The target was a DUF1508 domain-containing protein from a viral metagenome, or possibly one domain of it: MTNNYKQKWHRVKIEGFFCYSLKISENFIFQIEPTNDGEYLIWFAAHGWLHEFLVVKSFKSAKSICNEIAIIIKNIRKIK

The starting binder was a nanobody of 112 residues: EVQLVESGGGLVQAGGSLRLSCVASGIDISRDPLAWYRQPPGNERDWVATIGRGFAAYADSVKGRFTVSRDNAKNTLYLQMNSLEPEDTATYYCWDQNSRIWGQGTLVTVSS

Predicted starting complex, target first:
Amino acid sequence: MTNNYKQKWHRVKIEGFFCYSLKISENFIFQIEPTNDGEYLIWFAAHGWLHEFLVVKSFKSAKSICNEIAIIIKNIRKIK
Amino acid sequence: EVQLVESGGGLVQAGGSLRLSCVASGIDISRDPLAWYRQPPGNERDWVATIGRGFAAYADSVKGRFTVSRDNAKNTLYLQMNSLEPEDTATYYCWDQNSRIWGQGTLVTVSS
Repeated sequence: MTNNYKQKWHRVKIEGFFCYSLKISENFIFQIEPTNDGEYLIWFAAHGWLHEFLVVKSFKSAKSICNEIAIIIKNIRKIK
Repeated sequence: EVQLVESGGGLVQAGGSLRLSCVASGIDISRDPLAWYRQPPGNERDWVATIGRGFAAYADSVKGRFTVSRDNAKNTLYLQMNSLEPEDTATYYCWDQNSRIWGQGTLVTVSS
């Protein structure tokens, strides 16, 4: 099955450089920060709480990880 | 004593602007994740915006109208509120994640 779970990433400018944001919901947000040493720091915000989530070597990996976790979060939120 | 003190609230007409300030004393918040929350009358406290290193995000209801920022030299968090709507009426609170301290709140009233 082709992965049809497209997440709506958008670019934001923070302190002179671009980061990439994925809003899963109002309460769950990923953001990818390119770092000076060529890595990608994934931030995760839950209910306004900000966490340093993970550092990865490529932007493609960062987006893939966030996209998969976004799917899991959406599934959990549907299970009451 | 450690505290966060909000200011800049008041009465404003719909479509107007306000800038809220949150000044920390007794702690250094210059490297902390910081957030604004608001509590409309008779409702629960809602998240508004968060700022941190390499991070800024906004609730859907305020995106494009509000801007969170900080001045580390002044140990101060700001919220610039533009294009205010009556639904923005609330007590606004700042919050420092590392200390878990809330400010006392500042009331914003937007009249139609």

The site lay on the target's strands and adjoining loops. It offered a largely nonpolar patch of Ile29, Trp43, Ala45, Trp49 and Leu50, an exposed backbone at His47 and Gly48, and polar side chains such as Lys23, Glu26, Gln31 and Glu33. The nanobody met it with all three CDR loops and part of its framework. Residues are numbered sequentially along each chain, not by an antibody scheme. All structures and binding outcomes described here were computed, not measured. Each trial edited the best design so far, called the parent sequence, and was compared with it.

The first trial put tryptophan in place of Phe55, a CDR2 residue that rested against the target's Ile29, Gln31, Trp43, Ala45 and Leu50. The edit was predicted to weaken binding greatly. The variant had no reliable docked structure, but a phenyl ring so closely surrounded probably left little room for the larger indole.

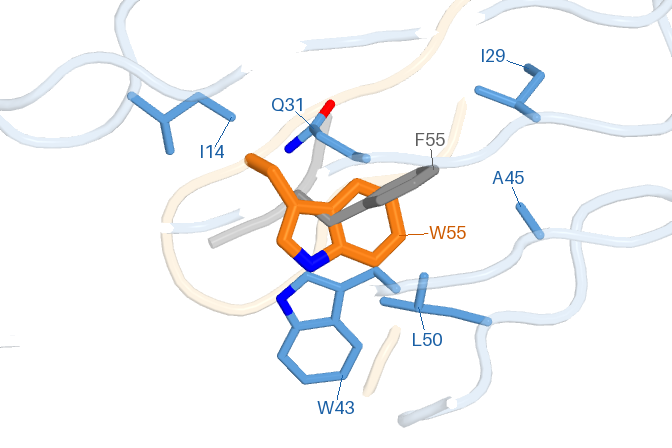
Tryptophan in place of Phe55, overlaid on the parent's pose near Ile29, Gln31, Trp43 and Leu50, with the old side chain gray, the new one orange and target residues blue. In every panel, a dashed line is a polar contact in that particular model; the description keeps to bonds found in a majority of the models.

The second trial tested lysine in place of Arg53 in CDR2. The arginine formed a salt bridge with the target's Glu33, lay against Trp43 and hydrogen-bonded to it through the backbone. Computed binding stayed about level. Lysine kept only the backbone bond, suggesting that the salt bridge and the packing had contributed little.

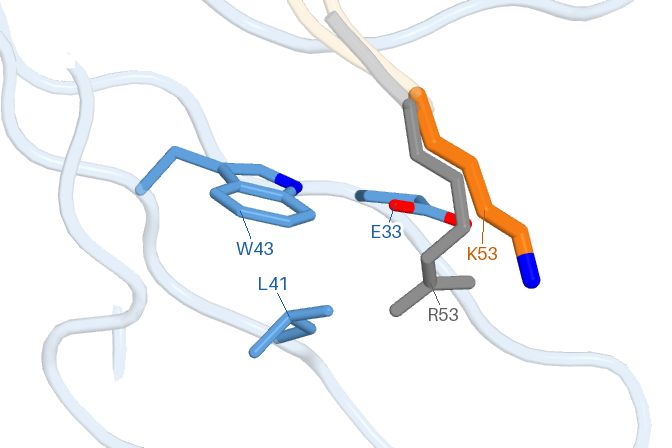
Lysine in place of Arg53, with the target's Glu33, Leu41 and Trp43.

In CDR1, phenylalanine was tried in place of Pro33, which sat against the target's Leu50. This variant scored below the parent sequence and could not be placed on the target with confidence. Proline is compact and restrains its own backbone, and a bulky aromatic residue may have upset either the fit or the loop's shape.

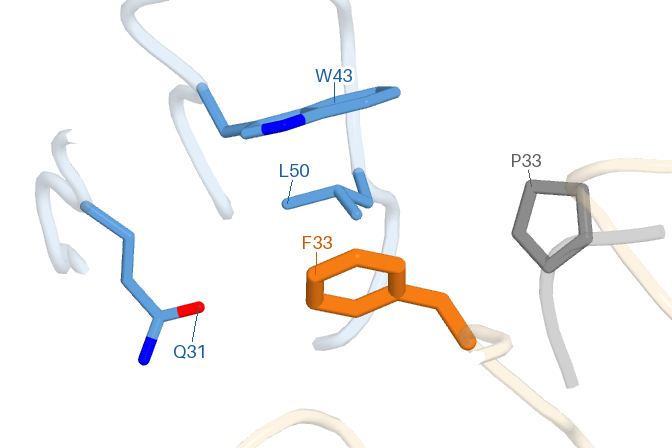
Phenylalanine in place of Pro33, with the target's Gln31, Trp43 and Leu50.

Next came phenylalanine in place of Arg53, the residue contacting the target's Glu33 and Trp43. Computed binding went down, and no dependable pose emerged. Loss of the salt bridge was an unlikely cause, since lysine had lost it without penalty. A rigid ring may have been harder to accommodate in this version of the loop.

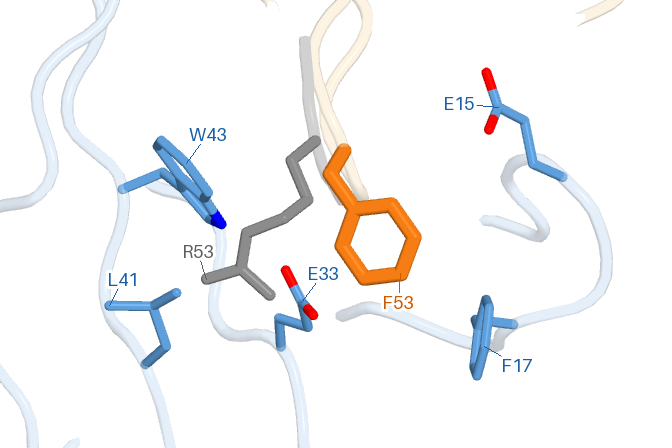
Phenylalanine in place of Arg53, with the target's Phe17, Glu33, Leu41 and Trp43.

The fifth trial placed glutamate in place of Ala59, a CDR2 residue that only grazed the target's Lys23 and Glu26. The variant was expected to be a much weaker binder, and its position on the target was uncertain. Although Lys23 offered an opposite charge, the new carboxylate would also have been near Glu26 and the binder's own Asp60, so repulsion or crowding was a plausible cause.

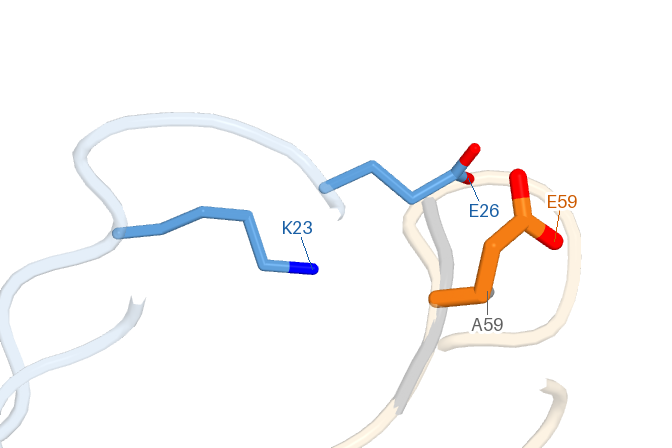
Glutamate in place of Ala59, overlaid on the parent's pose beside the target's Lys23 and Glu26.

Isoleucine in place of Arg53 again changed the side chain facing the target's Glu33 and Trp43. It scored about the same as the parent sequence. Like lysine, it retained just the backbone hydrogen bond to Trp43. Evidently this position did not need a positive charge.

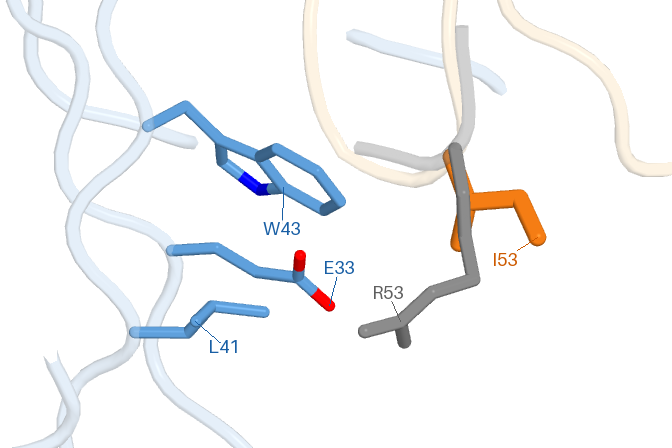
Isoleucine in place of Arg53, with the target's Glu33, Leu41 and Trp43.

In CDR3, serine was tested in place of Gln97, which lay against the target's Trp49 and Leu50 and hydrogen-bonded to the Leu50 backbone. Computed binding fell sharply, leaving no trustworthy model of the complex. Serine can also form hydrogen bonds, but it was probably too short to reach that backbone or cover the neighboring side chains.

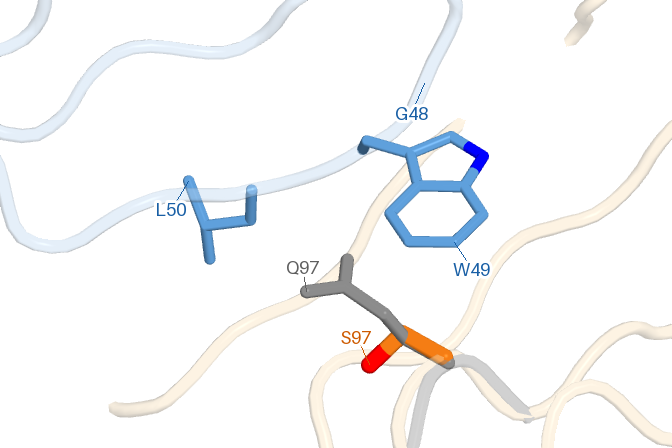
Serine in place of Gln97, overlaid on the parent's pose near the target's Gly48, Trp49 and Leu50.

The eighth trial used leucine in place of Ala35, a CDR1 residue in only marginal contact with the target's Gly48. Predicted binding was essentially unchanged. Leucine did pack against Gly48, and the binder's Asp60 settled against Glu26. However, the binder's Tyr37 lost its hydrogen bond to the His47 backbone, and Tyr58 lost its backbone bond to Lys23. Gains and losses apparently canceled, and the edit was not kept.

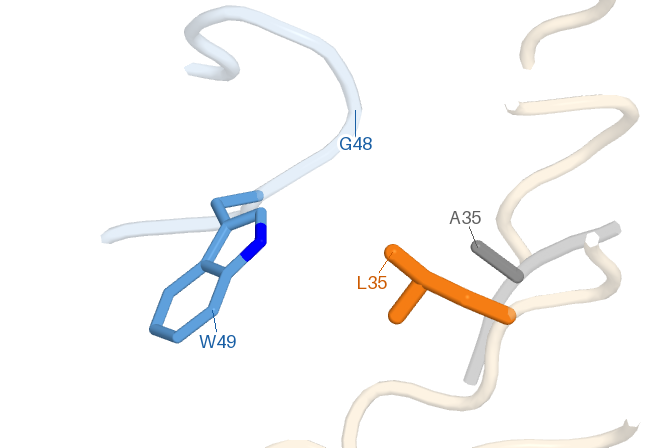
Leucine in place of Ala35, with the target's Gly48 and Trp49.

Valine was then tried in place of Trp95, a CDR3 residue resting on the target's Trp49. This edit was predicted to strengthen binding, and the variant became the parent sequence. Valine still packed on Trp49, while the binder's Gln97 gained a hydrogen bond to the Gly48 backbone and Tyr58 gave up its bond to Lys23. The smaller side chain may have let CDR3 sit more snugly against the target's loop while preserving the nonpolar contact.

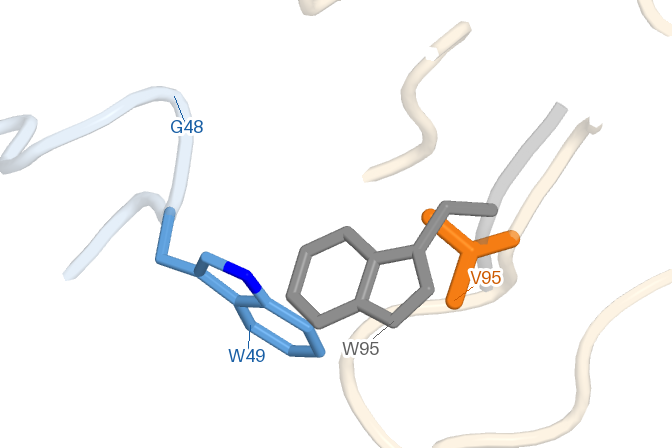
Valine in place of Trp95, with the target's Gly48 and Trp49.

The tenth trial combined three CDR2 edits: phenylalanine in place of Gly52, tyrosine in place of Arg53 and serine in place of Phe55. Gly52 had merely brushed the target's Ile14, Glu15 and Leu50, Arg53 had engaged Glu33 and Trp43, and Phe55 had covered Ile29, Gln31, Ala45 and Leu50. The combination scored above the parent sequence, and all three edits were carried forward.

The binder shifted on the target, and Phe52 took over the four contacts that Phe55 had made. Tyr53 packed against Ile14, Trp43 and Leu50 and made a backbone hydrogen bond to Gln31, to which Ser55 also bonded. Elsewhere, the binder's Tyr37 traded its bond to His47 for packing on Trp49, and Ala56 left Ile14 and gained a backbone bond to Lys23. The loop seemed to have filled the same patch from a different position, making room for a second ring, but no single edit could be credited.

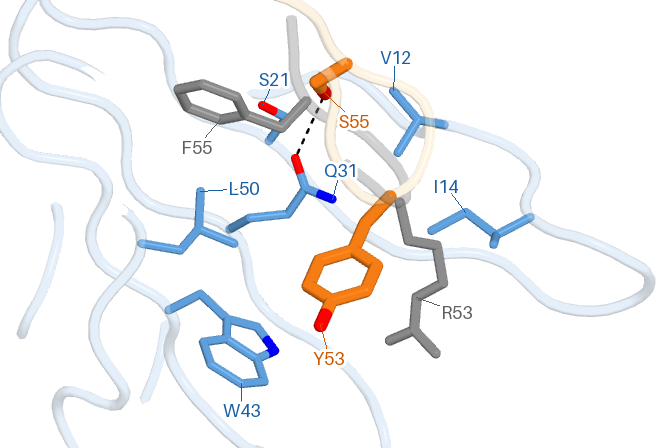
Tyrosine in place of Arg53 and serine in place of Phe55, with the old binder overlaid on the new pose near the target's Ile14, Gln31, Trp43 and Leu50.

Another CDR2 combination brought methionine in place of Tyr53, tyrosine in place of Gly54 and valine in place of Ala57. Tyr53 had contacted the target's Ile14, Gln31, Trp43 and Leu50. Gly54 had been at the fringe of Val12, Lys13 and Ile14, and Ala57 at the fringe of Glu26 and Ile29. The variant scored far below the parent sequence and had no convincing pose. Losing the ring at 53, losing glycine's flexibility or crowding position 57 could each have contributed.

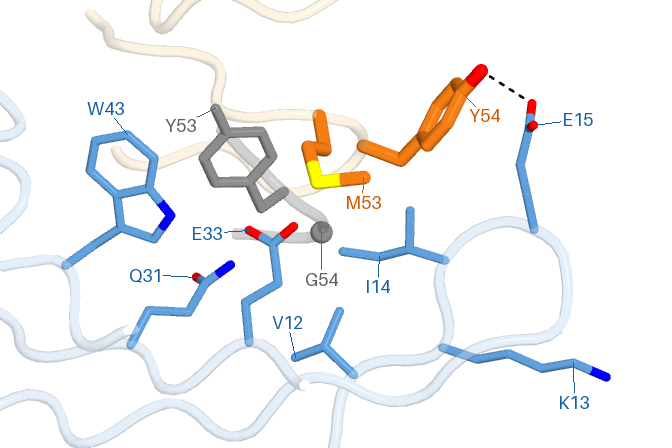
Methionine in place of Tyr53 and tyrosine in place of Gly54, with target residues including Val12, Ile14, Gln31 and Trp43.

The twelfth trial made a single edit, lysine in place of Tyr53, whose ring lay against the target's Ile14, Trp43 and Leu50. It was predicted to weaken binding. Lysine formed a salt bridge with Glu33 but made none of tyrosine's contacts, and the pose shifted, with the binder's Phe52 leaving Ile29 and Gln31 for Trp43. Lysine had been harmless here in the starting design. In the remodeled loop, the tyrosine's packing appeared to be worth more than a charge pair.

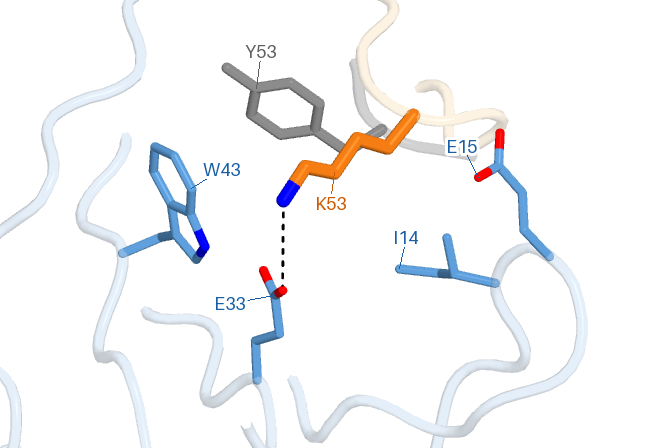
Lysine in place of Tyr53, with the old binder overlaid on the new pose near the target's Ile14, Glu33 and Trp43.

Tyrosine was next tested in place of Ala56, a CDR2 residue whose only contact was a backbone hydrogen bond to the target's Lys23. Computed binding went up, and this variant became the parent sequence. Tyr56 kept that bond and added no new contact, so the interface did not explain the gain. An effect on the loop's own conformation was one possibility.

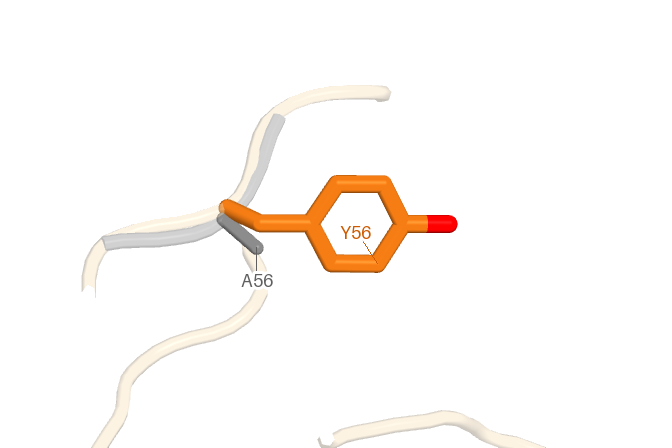
Tyrosine in place of Ala56, with no target residue near enough to be drawn.

The fourteenth trial put leucine in place of Pro33, still the CDR1 contact with the target's Leu50. The result was expected to be a far weaker binder, with no well-defined pose. Both phenylalanine and leucine had now fared poorly here, which suggested that proline's small size or rigidity mattered more than added hydrophobic surface.

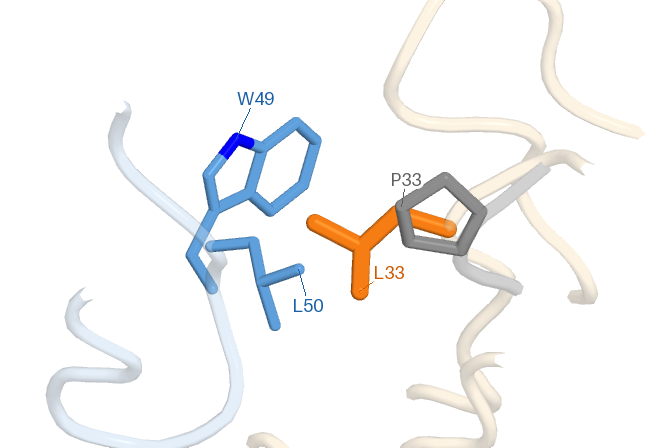
Leucine in place of Pro33, overlaid on the parent's pose beside the target's Trp49 and Leu50.

Then came tyrosine in place of Ala57, the CDR2 residue lying just within reach of the target's Glu26 and Ile29. Computed binding dropped steeply. The new tyrosine packed on Ile29 and hydrogen-bonded to Gln31, but the binder's Phe52 moved off Ile29 and Ala45 toward Trp43, and Tyr53 lost its backbone bond to Gln31. The binder's Asp60 also gained a backbone bond to Glu26, bringing two negative charges close together. The added ring seemed to compete for surface that its neighbors already used well.

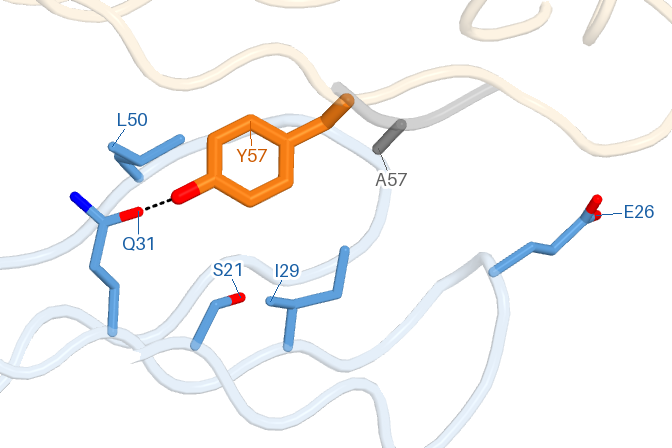
Tyrosine in place of Ala57, with the target's Glu26, Ile29, Gln31 and Leu50.

The sixteenth trial joined isoleucine in place of Phe52, lysine in place of Gly54 and phenylalanine in place of Tyr58. Phe52 had covered the target's Ile29, Gln31, Ala45 and Leu50, Gly54 had skimmed Val12 and Ile14, and Tyr58 had made a backbone hydrogen bond to Glu26. Together the edits were predicted to weaken binding severely, and the complex could not be modeled reliably. Removal of the central ring was a likely contributor, although the three effects could not be separated.

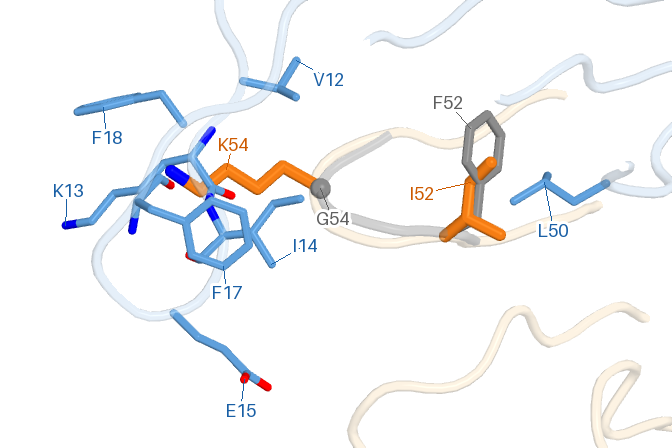
Isoleucine in place of Phe52 and lysine in place of Gly54, overlaid on the parent's pose near the target's Val12, Ile14, Glu15 and Leu50.

A further set comprised leucine in place of Phe52, arginine in place of Tyr53 and phenylalanine in place of Ser55. The two old rings had spanned the target's Ile29, Trp43, Ala45 and Leu50, and all three residues had contacted Gln31. This variant scored well below the parent sequence, by a wide margin.

The pose shifted and several contacts of the starting design returned: Arg53 paired with Glu33, Phe55 lay on Ile29, Gln31 and Leu50, and Asp60 paired with Lys23. Leu52 packed on Trp43 and Leu50. Meanwhile, the binder's Arg31 lost a salt bridge with Glu15, and Tyr56 lost its bond to Lys23. The patch was apparently better served by rings at 52 and 53 than by this arrangement.

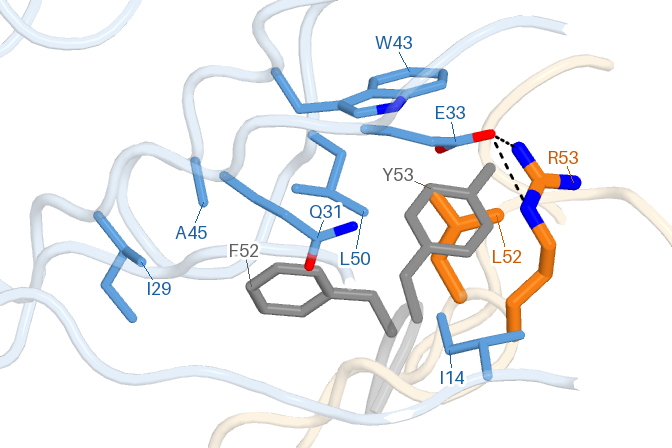
Leucine in place of Phe52 and arginine in place of Tyr53, with target residues including Ile29, Glu33, Trp43 and Leu50.

The eighteenth trial tested leucine in place of Tyr58, the CDR2 residue bonded through its backbone to the target's Glu26. Computed binding went down a long way, and no credible pose was found. Leucine could in principle make the same backbone bond, so the tyrosine side chain may have had another role, such as supporting the binder's own structure.

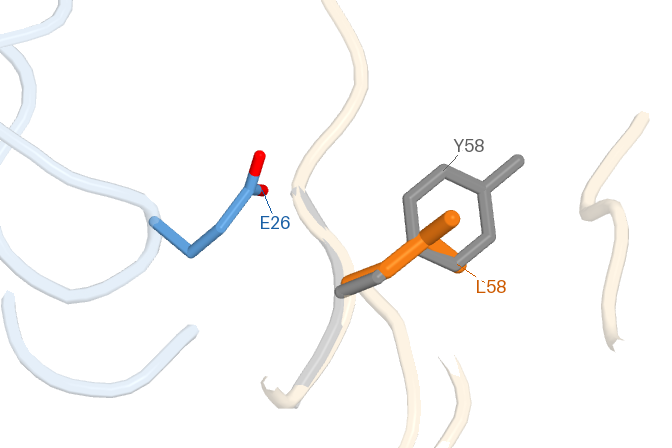
Leucine in place of Tyr58, overlaid on the parent's pose beside the target's Glu26.

Asparagine in place of Tyr58 altered the same partner of the target's Glu26. The variant was expected to be a weaker binder, though the loss was smaller than with leucine. The backbone bond survived, so the contacts did not account for the decline. Both results pointed to some value in the tyrosine side chain itself.

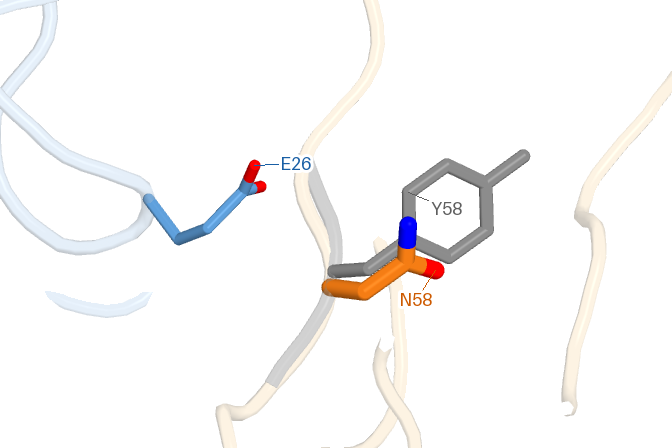
Asparagine in place of Tyr58, with the target's Glu26.

The best design overall was therefore the one from the thirteenth trial: EVQLVESGGGLVQAGGSLRLSCVASGIDISRDPLAWYRQPPGNERDWVATIFYGSYAYADSVKGRFTVSRDNAKNTLYLQMNSLEPEDTATYYCVDQNSRIWGQGTLVTVSS

It differed from the start at Phe52, Tyr53, Ser55, Tyr56 and Val95. It was predicted to bind far more strongly than the starting nanobody, and its interface was modeled with confidence.

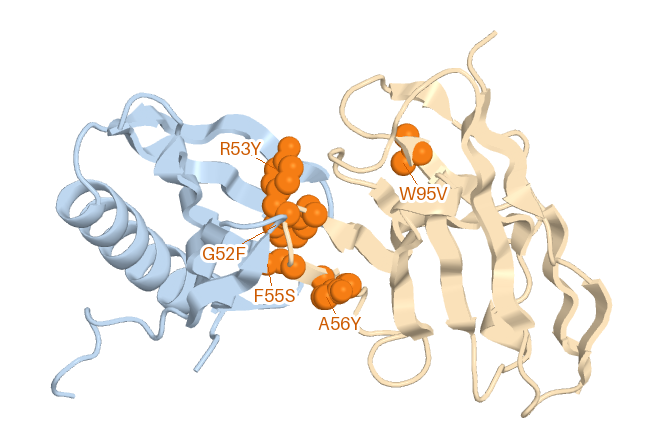
The whole final complex, with the target pale blue, the binder pale orange and the side chains that differ from the start as orange spheres.

For this target, the predictions favored a binder that covered the nonpolar patch with well-fitted rings: Phe52 on the target's Ile29, Gln31, Ala45 and Leu50, and Tyr53 on Trp43 and Leu50, with a small polar Ser55 bonding to Gln31. They favored a compact proline at binder position 33 against Leu50, valine over tryptophan at 95 against Trp49, and a glutamine at 97 long enough to reach the backbone of Gly48 and Leu50. The binder's Tyr37, Trp47, Thr50 and Trp102 completed the enclosure of the target's His47 to Trp49. Tyrosines were preferred at 56 and 58, although their contacts with Lys23 and Glu26 ran through the backbone. At the edges, the binder's Arg31 and Lys63 paired with the target's Glu15 and Glu26.

The predictions disfavored larger residues at binder position 33, a bulky ring at 57, an acid at 59 near the target's Glu26, a short side chain at 97, and trading the tyrosine at 53 for a salt bridge to Glu33. Combinations that replaced Phe52 or Gly54 also fared poorly, though neither position was tested alone. Throughout, a new contact had to be weighed against the contacts it displaced.